# Mutating a minibinder against human Protein yippee-like 1

The target was human Protein yippee-like 1: MVKMTKSKTFQAYLPNCHRTYSCIHCRAHLANHDELISKSFQGSQGRAYLFNSVVNVGCGPAEERVLLTGLHAVADIYCENCKTTLGWKYEHAFESSQKYKEGKFIIELAHMIKDNGWE

The starting minibinder was: SEEKLIKIYLLKDELINLFANFPQDFVRMVRESGGNPSESKLESFFEFYSEEFEEIIERLIRVLAEQ

Backbone model:
């Protein structure tokens, strides 16, 4: 009998293709490219990426901070594996135009590398 | 619509961040060049920012054209 179904256009021939960002120090997986919202954000000392979700990340306590785009409550985040500082999580935005960031994560470019699935 | 407005808010923030990042990136580029960046290094640096700006504007135009 023909092996399962038709040709090789099905999913079984696709390897893990997720493009990933990992901690530059310990290579722990931090985020998939599919969760990237924007490459055009600013961290504390350089460019940062805004992600919808991240993994292997711990959060500190939320603190009110006046950022470039206004008052926010943010929690600093760090790599759970090696404890390096990564950026912050937006816990609350006081301006309605900023609420789209709530629950999202900033990771600074200097703390990441592209690790898997990139060509 | 609310979804369209959220996209506009994101793009507005991307513009704000682009201009906020410029001074830091510029100083870093100069330092990495020992204080003497070549003309081609300067041109590449400004081309990068020009392309980033154009990309954000193109996305804004696309958002404004959505139904």
């Amino acid at each position: 009998m023909v092996k399962m179904t038709k040709s090789k256009t099905f999913q079984a021939y696709l390897p893990n293709c997720h493009r990933t960002y990992s901690c530059i120090h310990c290579r722990a997986h931090l985020a998939n490219h599919d969760e990237l919202i924007s490459k055009s954000f600013q961290g504390s000392q350089g460019r940062a990426y805004l992600f919808n979700s991240v993994v292997n990340v711990g959060c500190g306590p939320a603190e009110e901070r006046v950022l470039l785009t206004g008052l926010h409550a943010v929690a600093d985040i760090y790599c759970e594996n090696c404890k390096t500082t990564l950026g912050w999580k937006y816990e609350h935005a006081f301006e309605s135009s900023q609420k789209y960031k709530e629950g999202k994560f900033i990771i600074e470019l200097a703390h990441m590398i592209k690790d898997n699935g990139w060509e | 619509s609310e979804e369209k407005l959220i996209k506009i808010y994101l793009l507005k923030d991307e513009l704000i961040n682009l201009f906020a990042n410029f001074p830091q990136d510029f100083v870093r580029m100069v330092r990495e060049s020992g204080g003497n960046p070549s003309e081609s290094k300067l041109e590449s640096f400004f081309e990068f920012y020009s392309e980033e700006f154009e990309e954000i504007i193109e996305r804004l135009i696309r958002v404004l054209a959505e139904q």

Every structure and effect described here came from computational prediction, and none was confirmed by experiment.

## The first helix and its surroundings

The first variant, p.Tyr9Asn/p.Ser44Asp, was predicted to impair binding, though with some doubt. Binder Asn9 kept the tyrosine's packing against target Ser97 and Tyr100 and added a hydrogen bond to the Ser97 backbone, while binder Ala20 gained contact with target Gln42 and Leu68. Binder position 44 stayed off the interface, so the contacts did not explain the result. The starting design remained the baseline.

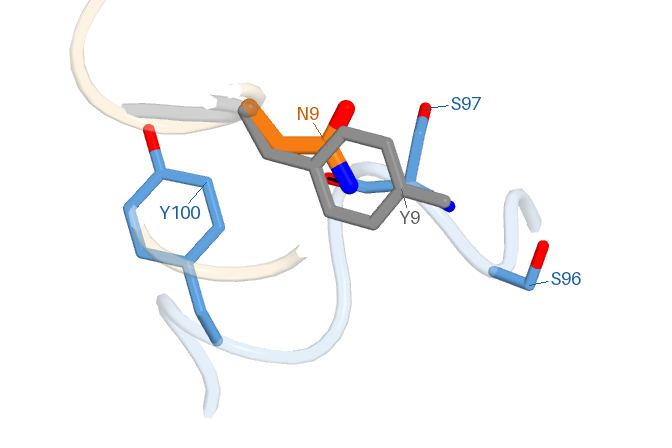
Binder mutation p.Tyr9Asn, with the old side chain gray, the new one orange, and target Ser96, Ser97 and Tyr100 blue. These views use one predicted model apiece and draw its polar contacts as dashes; the text follows the consensus of the predictions, so the two can differ.

The variant p.Leu18Ser/p.Val27Arg/p.Ser38Pro/p.Phe53Gln was predicted to impair binding severely. None of the replaced residues had held steady contact with the target, yet the binder could no longer be placed reliably. An effect on its own fold was plausible, perhaps from proline constraining the loop.

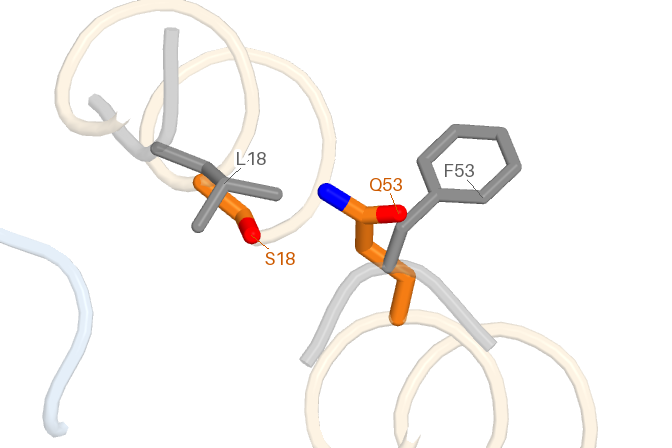
Mutations p.Leu18Ser/p.Phe53Gln, with no target residue near enough to draw.

With p.Glu14Met/p.Asn17Gln, predicted binding was greatly impaired. Binder Glu14 had hydrogen-bonded to target Ser38, while binder Asn17 had rested against target Phe41 and bonded to the Gln42 backbone. Methionine lacks the carboxylate and glutamine moves the amide outward, so either could have contributed, but no dependable complex emerged to inspect.

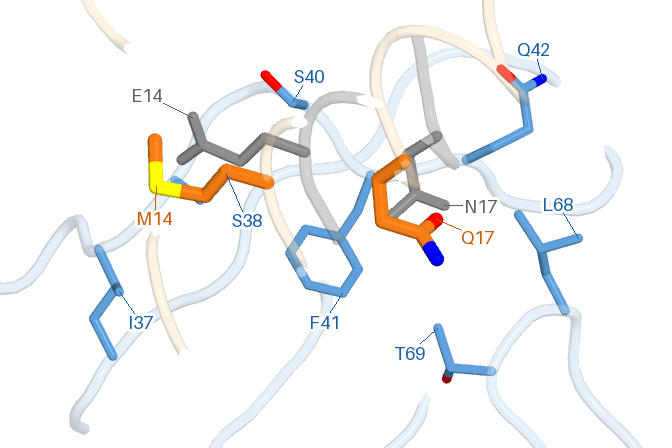
Mutations p.Glu14Met/p.Asn17Gln with target Ser38, Ser40, Phe41 and Gln42.

Next, p.Ile16Asn/p.Asn21His was predicted to impair binding sharply, and the binder's placement became uncertain. Its Ile16 had offered a nonpolar surface to target Leu68 and Thr69, and its Asn21 had hydrogen-bonded to the target Phe41 backbone. A polar amide may have suited the leucine poorly, or the histidine ring may have disturbed the backbone bond.

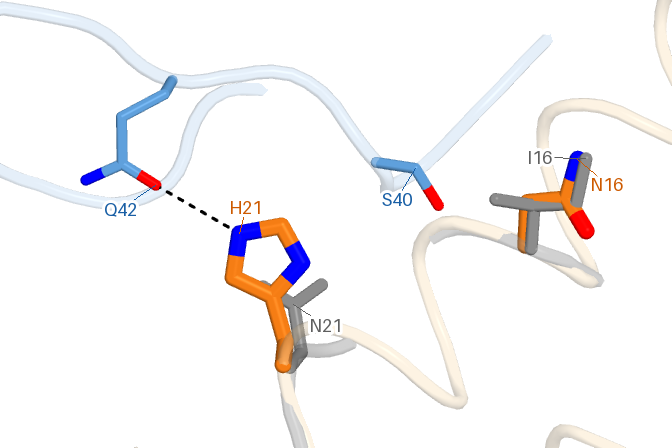
Mutations p.Ile16Asn/p.Asn21His near target Ser40 and Gln42, with the old binder overlaid on the new pose.

The pair p.Tyr9Asn/p.Asn17His left predicted binding about the same and was not kept. Binder Asn9 preserved the tyrosine's contacts, and His17 lay against target Phe41 and Gln42 without the former backbone hydrogen bond. Binder Asp13 lost its salt bridge to target Lys101 but reached Thr69. Such gains and losses may have balanced.

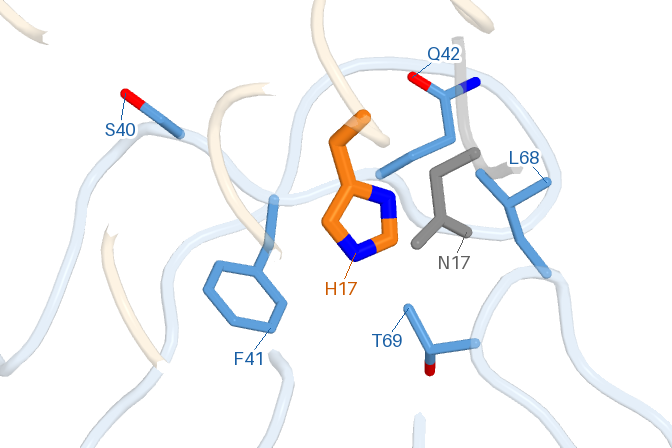
Mutation p.Asn17His with target Phe41, Gln42, Leu68 and Thr69.

Combining p.Lys12Asn/p.Glu14Phe/p.Gln24Asn/p.Glu52Trp was predicted to impair binding heavily. In the baseline, binder Glu14 had bonded to target Ser38, binder Gln24 to the target Gly46 backbone, and binder Glu52 had formed a salt bridge with target Arg47. Replacing acids with bulky aromatics plausibly disrupted this polar surface, although the new arrangement was too uncertain to tell.

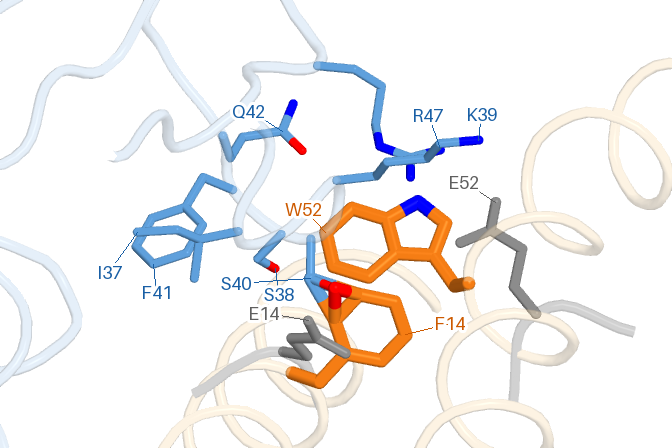
Mutations p.Glu14Phe/p.Glu52Trp with target Ser38, Ser40 and Arg47.

For p.Leu10Ile/p.Glu14Asn, modelled binding was also greatly impaired, with no reliable docking. Binder Leu10 had nestled among target Ile37, Phe41 and Tyr100. Isoleucine branches closer to the backbone and may have fitted this hydrophobic patch poorly, while the shorter binder Asn14 may have fallen short of target Ser38.

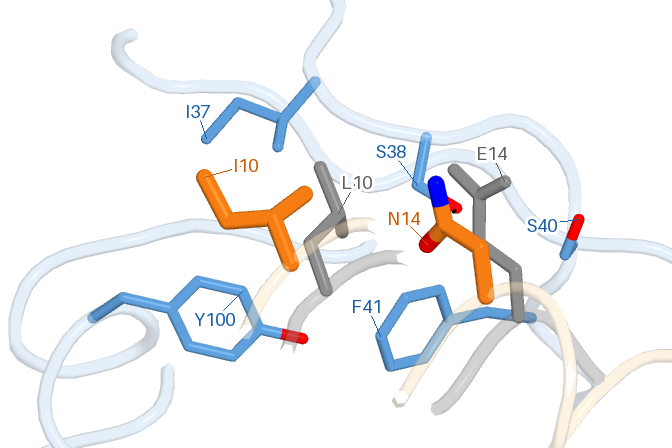
Mutations p.Leu10Ile/p.Glu14Asn with target Ile37, Ser38, Phe41 and Tyr100.

The variant p.Lys12Thr/p.Ala20Thr was predicted to impair binding severely and left the complex unresolved. Binder Lys12 had only grazed target Ser97 and Gln98, as binder Ala20 had target Gln42 and Leu68. Such light contacts explained little, though threonine favors helices less than either residue and might have crowded position 20.

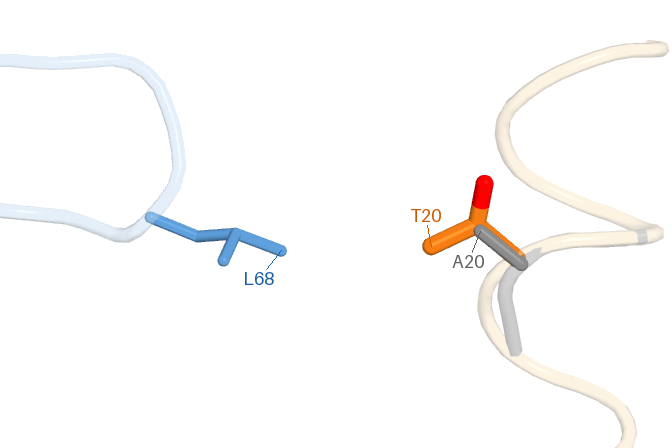
Mutation p.Ala20Thr near target Leu68, with the old binder overlaid on the new pose.

The variant p.Lys7Arg/p.Tyr9Asn/p.Val27Arg/p.Phe45Leu was predicted to improve binding and became the baseline. Binder Asn9 still lay against target Ser97 and Tyr100, and the other mutated positions made no lasting contact before or after. Binder Ala20 gained a hydrogen bond from its backbone to target Gln42, plus packing against Leu68. Those gains had also appeared in the first variant, so they could not explain the improvement alone.

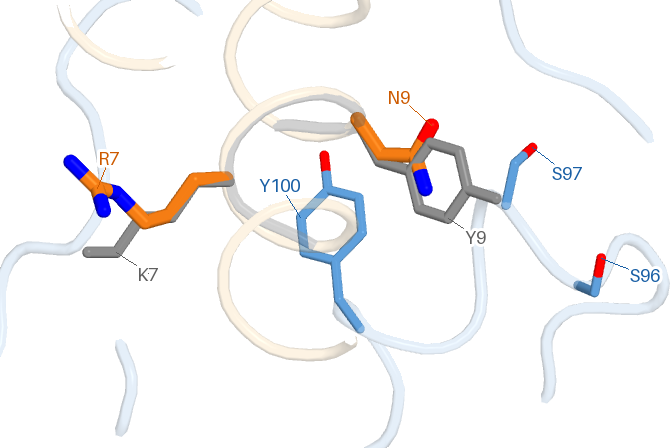
Mutations p.Lys7Arg/p.Tyr9Asn with target Ser96, Ser97 and Tyr100.

On this baseline, p.Leu10Met/p.Ile16Tyr/p.Asp25Asn/p.Glu52Ser was predicted to impair binding greatly. Binder Leu10 had filled the patch around target Phe41, binder Ile16 had met target Leu68, and both acids had brushed target Arg47. Altered hydrophobic shapes or lost negative charge could have mattered, but the resulting model was too uncertain to interpret.

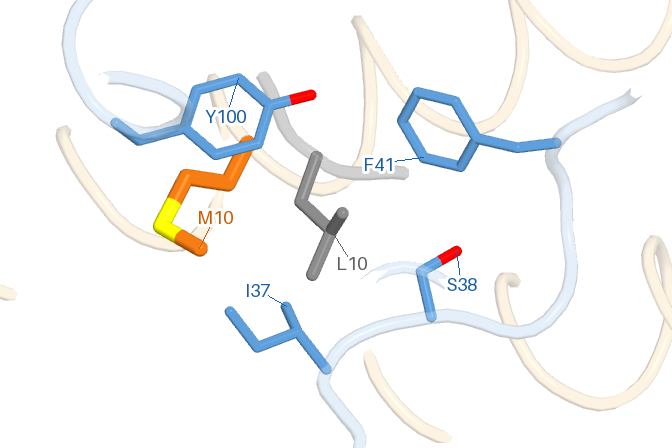
Mutation p.Leu10Met with target Ile37, Ser38, Phe41 and Tyr100.

With p.Asn9Tyr/p.Glu14Met, computed binding was severely impaired and the binder had no dependable position. Tyrosine had already fitted against target Ser97 and Tyr100 in the starting design. Suspicion therefore fell on losing binder Glu14 and its hydrogen bond to target Ser38, although Glu14 was never mutated alone.

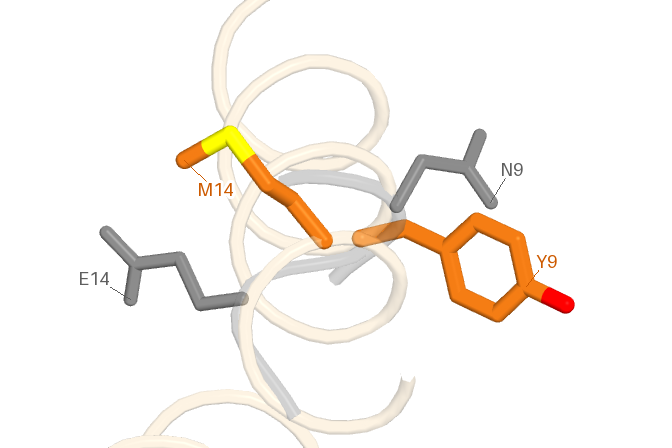
Mutations p.Asn9Tyr/p.Glu14Met, with the old binder overlaid on the new pose and no target residue drawn.

## The second helix and the region around target Arg47

The pair p.Leu18Ser/p.Phe53Gln was predicted to improve binding and was carried forward. Binder position 18 shifted its glancing contact from target Arg47 to Ser40, while position 53 stayed off the interface. Binder Tyr49 gained a hydrogen bond to target Arg47, binder Asn21 stopped packing there, and binder Gln24 released target Gly46. Smaller side chains may have allowed local rearrangement. With p.Val27Arg also accepted, p.Ser38Pro became the likeliest culprit in the second variant, although the backgrounds differed.

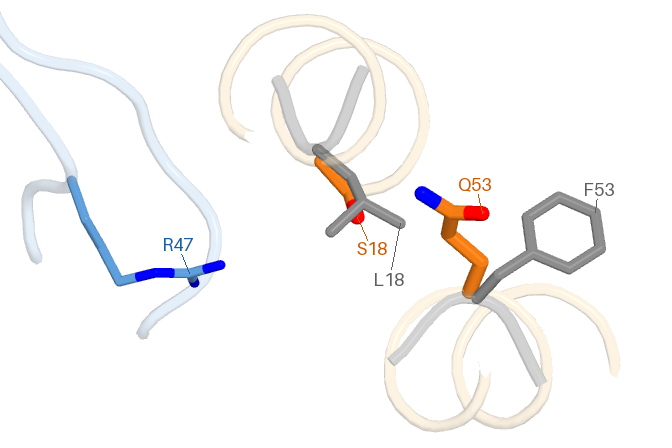
Mutations p.Leu18Ser/p.Phe53Gln with target Arg47.

Adding p.Pro23Ala/p.Glu39Arg/p.Glu47Arg/p.Ile61Lys slightly improved predicted binding, giving a new baseline. None of these binder positions steadily touched the target in either form. Binder Gln24 regained the target Gly46 backbone, while binder Tyr49 lost its new bond and Ala20 its packing against target Leu68. Removing a proline may have steadied the first helix, but no mutation could be credited separately.

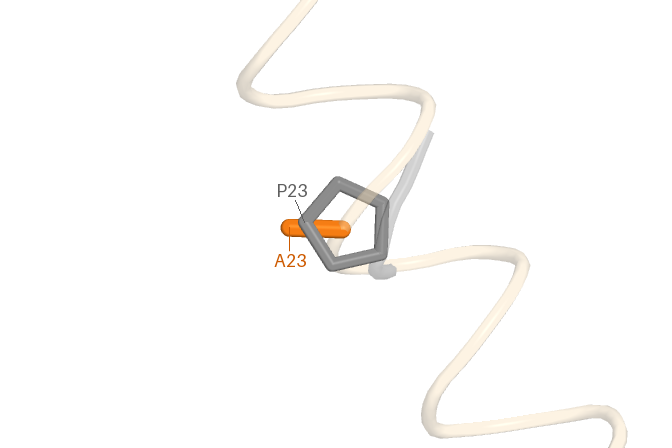
Mutation p.Pro23Ala, with no target residue near enough to draw.

## Along the binding face, from target Tyr100 to Arg47

The variant p.Asp13Phe/p.Asn21Tyr was predicted to impair binding heavily and yielded no trustworthy complex. Binder Asp13 had hydrogen-bonded to target Gln98 and Tyr100 and paired with the charge of Lys101, roles that phenylalanine cannot fill. Tyrosine was probably also too large to reproduce the bond from binder Asn21 to the target Phe41 backbone.

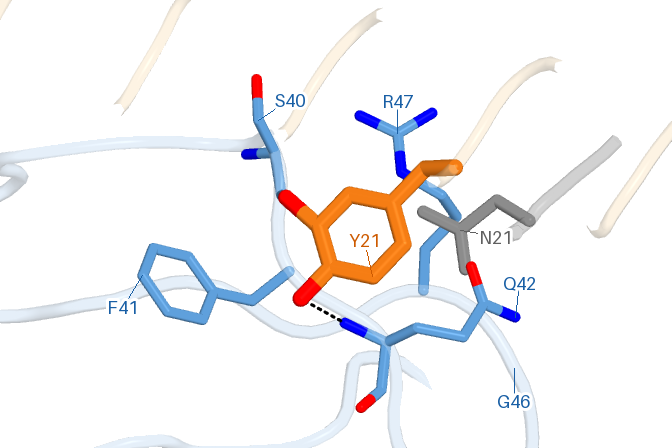
Mutation p.Asn21Tyr with target Phe41, Gln42, Gly46 and Arg47.

Restoring two starting residues through p.Asn9Tyr/p.Arg47Glu was predicted to impair binding slightly. Binder position 9 kept the same partners, and binder position 47 still had no steady ones. Elsewhere, binder Asn17 moved its hydrogen bond from the backbone of target Gln42 to that of Ser40, and binder Gln24 and Phe48 released target Gly46 and Arg47, respectively. Those indirect changes may have accounted for the small cost.

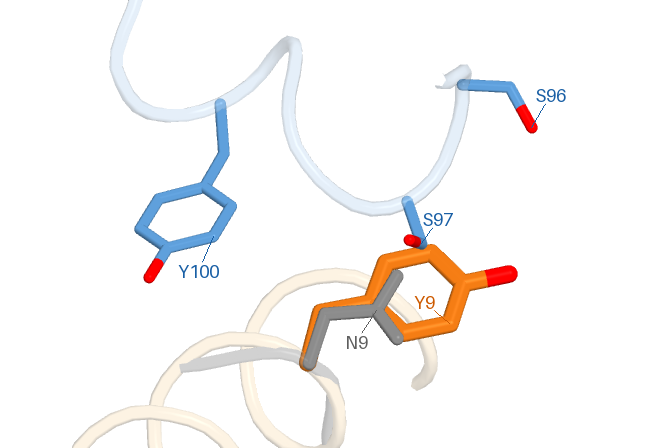
Mutation p.Asn9Tyr with target Ser96, Ser97 and Tyr100.

For p.Ser18Tyr/p.Asn21Thr/p.Tyr49Asp/p.Glu52Tyr, predicted binding was greatly impaired. Binder Thr21 lacked the asparagine's bond to the target Phe41 backbone, and binder Tyr52 kept a hydrogen bond to target Ser40 but lost the salt bridge to Arg47. Binder Ala20, Gln24 and Arg28 also lost their bonds to target Gln42, Gly46 and Gln45, respectively. New contacts from binder positions 12 to 14 apparently could not compensate for loosening this target loop.

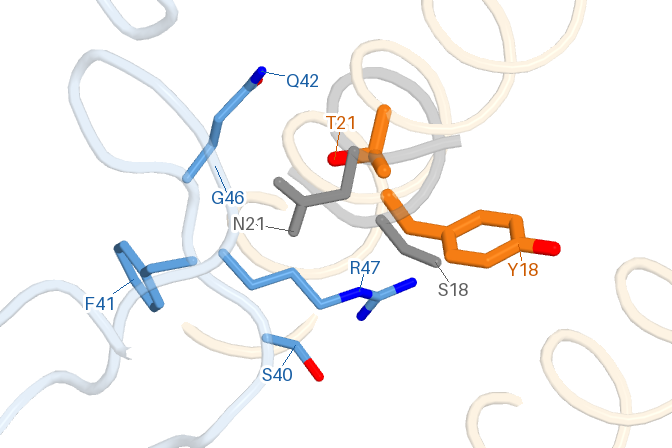
Mutations p.Ser18Tyr/p.Asn21Thr with target Ser40, Phe41, Gln42 and Arg47.

The variant p.Asn9Tyr/p.Arg31Glu/p.Ser40Glu/p.Lys41Gln left predicted binding essentially unchanged and was not adopted. Binder Tyr9 met target Ser97 and Tyr100 as asparagine had, and the other mutated sites stayed off the interface. Binder Phe48 lost its packing against target Arg47, suggesting that this contact was dispensable here.

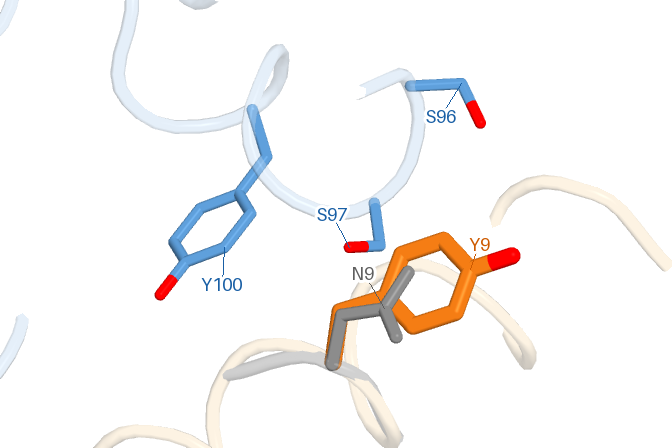
Mutation p.Asn9Tyr beside target Ser96, Ser97 and Tyr100.

## The interface as a whole

The best design carried p.Lys7Arg/p.Tyr9Asn/p.Leu18Ser/p.Pro23Ala/p.Val27Arg/p.Glu39Arg/p.Phe45Leu/p.Glu47Arg/p.Phe53Gln/p.Ile61Lys, together predicted to improve binding greatly over the start, with a confidently modelled interface.

Its sequence was: SEEKLIRINLLKDELINSFANFAQDFRRMVRESGGNPSRSKLESLFRFYSEEQEEIIERLKRVLAEQ

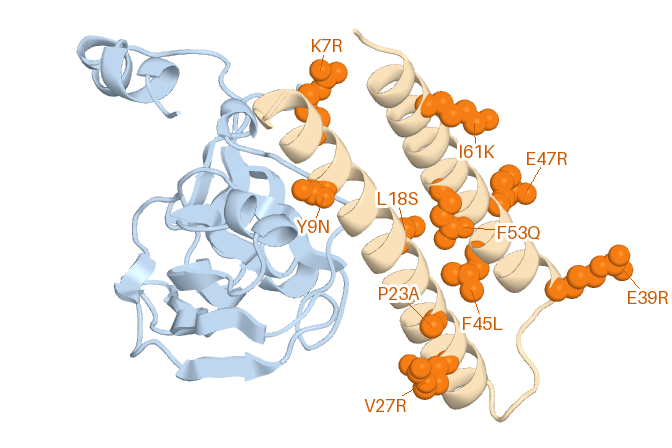
The final complex, with the target pale blue, the binder pale orange, and side chains that differ from the start as orange spheres.

The predictions favored a helix combining aliphatic packing with precisely placed polar groups. Binder Ile6 and Leu10 covered the patch formed by target Ile37, Phe41 and Tyr100, and binder Ile16 met target Leu68. Acids were favored at binder positions 13, 14 and 52, facing target Lys101, Ser38 and Arg47, respectively. Binder Asn17, Asn21, Gln24 and Arg28 hydrogen-bonded to the backbone of the target's Phe41 to Gly46 loop, with the small binder Ala20 alongside.

Binder position 9 accepted asparagine or tyrosine, and position 17 tolerated histidine in one combination. Every variant that altered binder Leu10, Asp13, Glu14, Ile16, Ala20, Asn21 or Glu52 fared far worse, as did the one placing proline in the binder's loop, although all carried other mutations too. The predictions thus favored leaving those residues intact and seeking gains at the rim of the interface and in the supporting helices.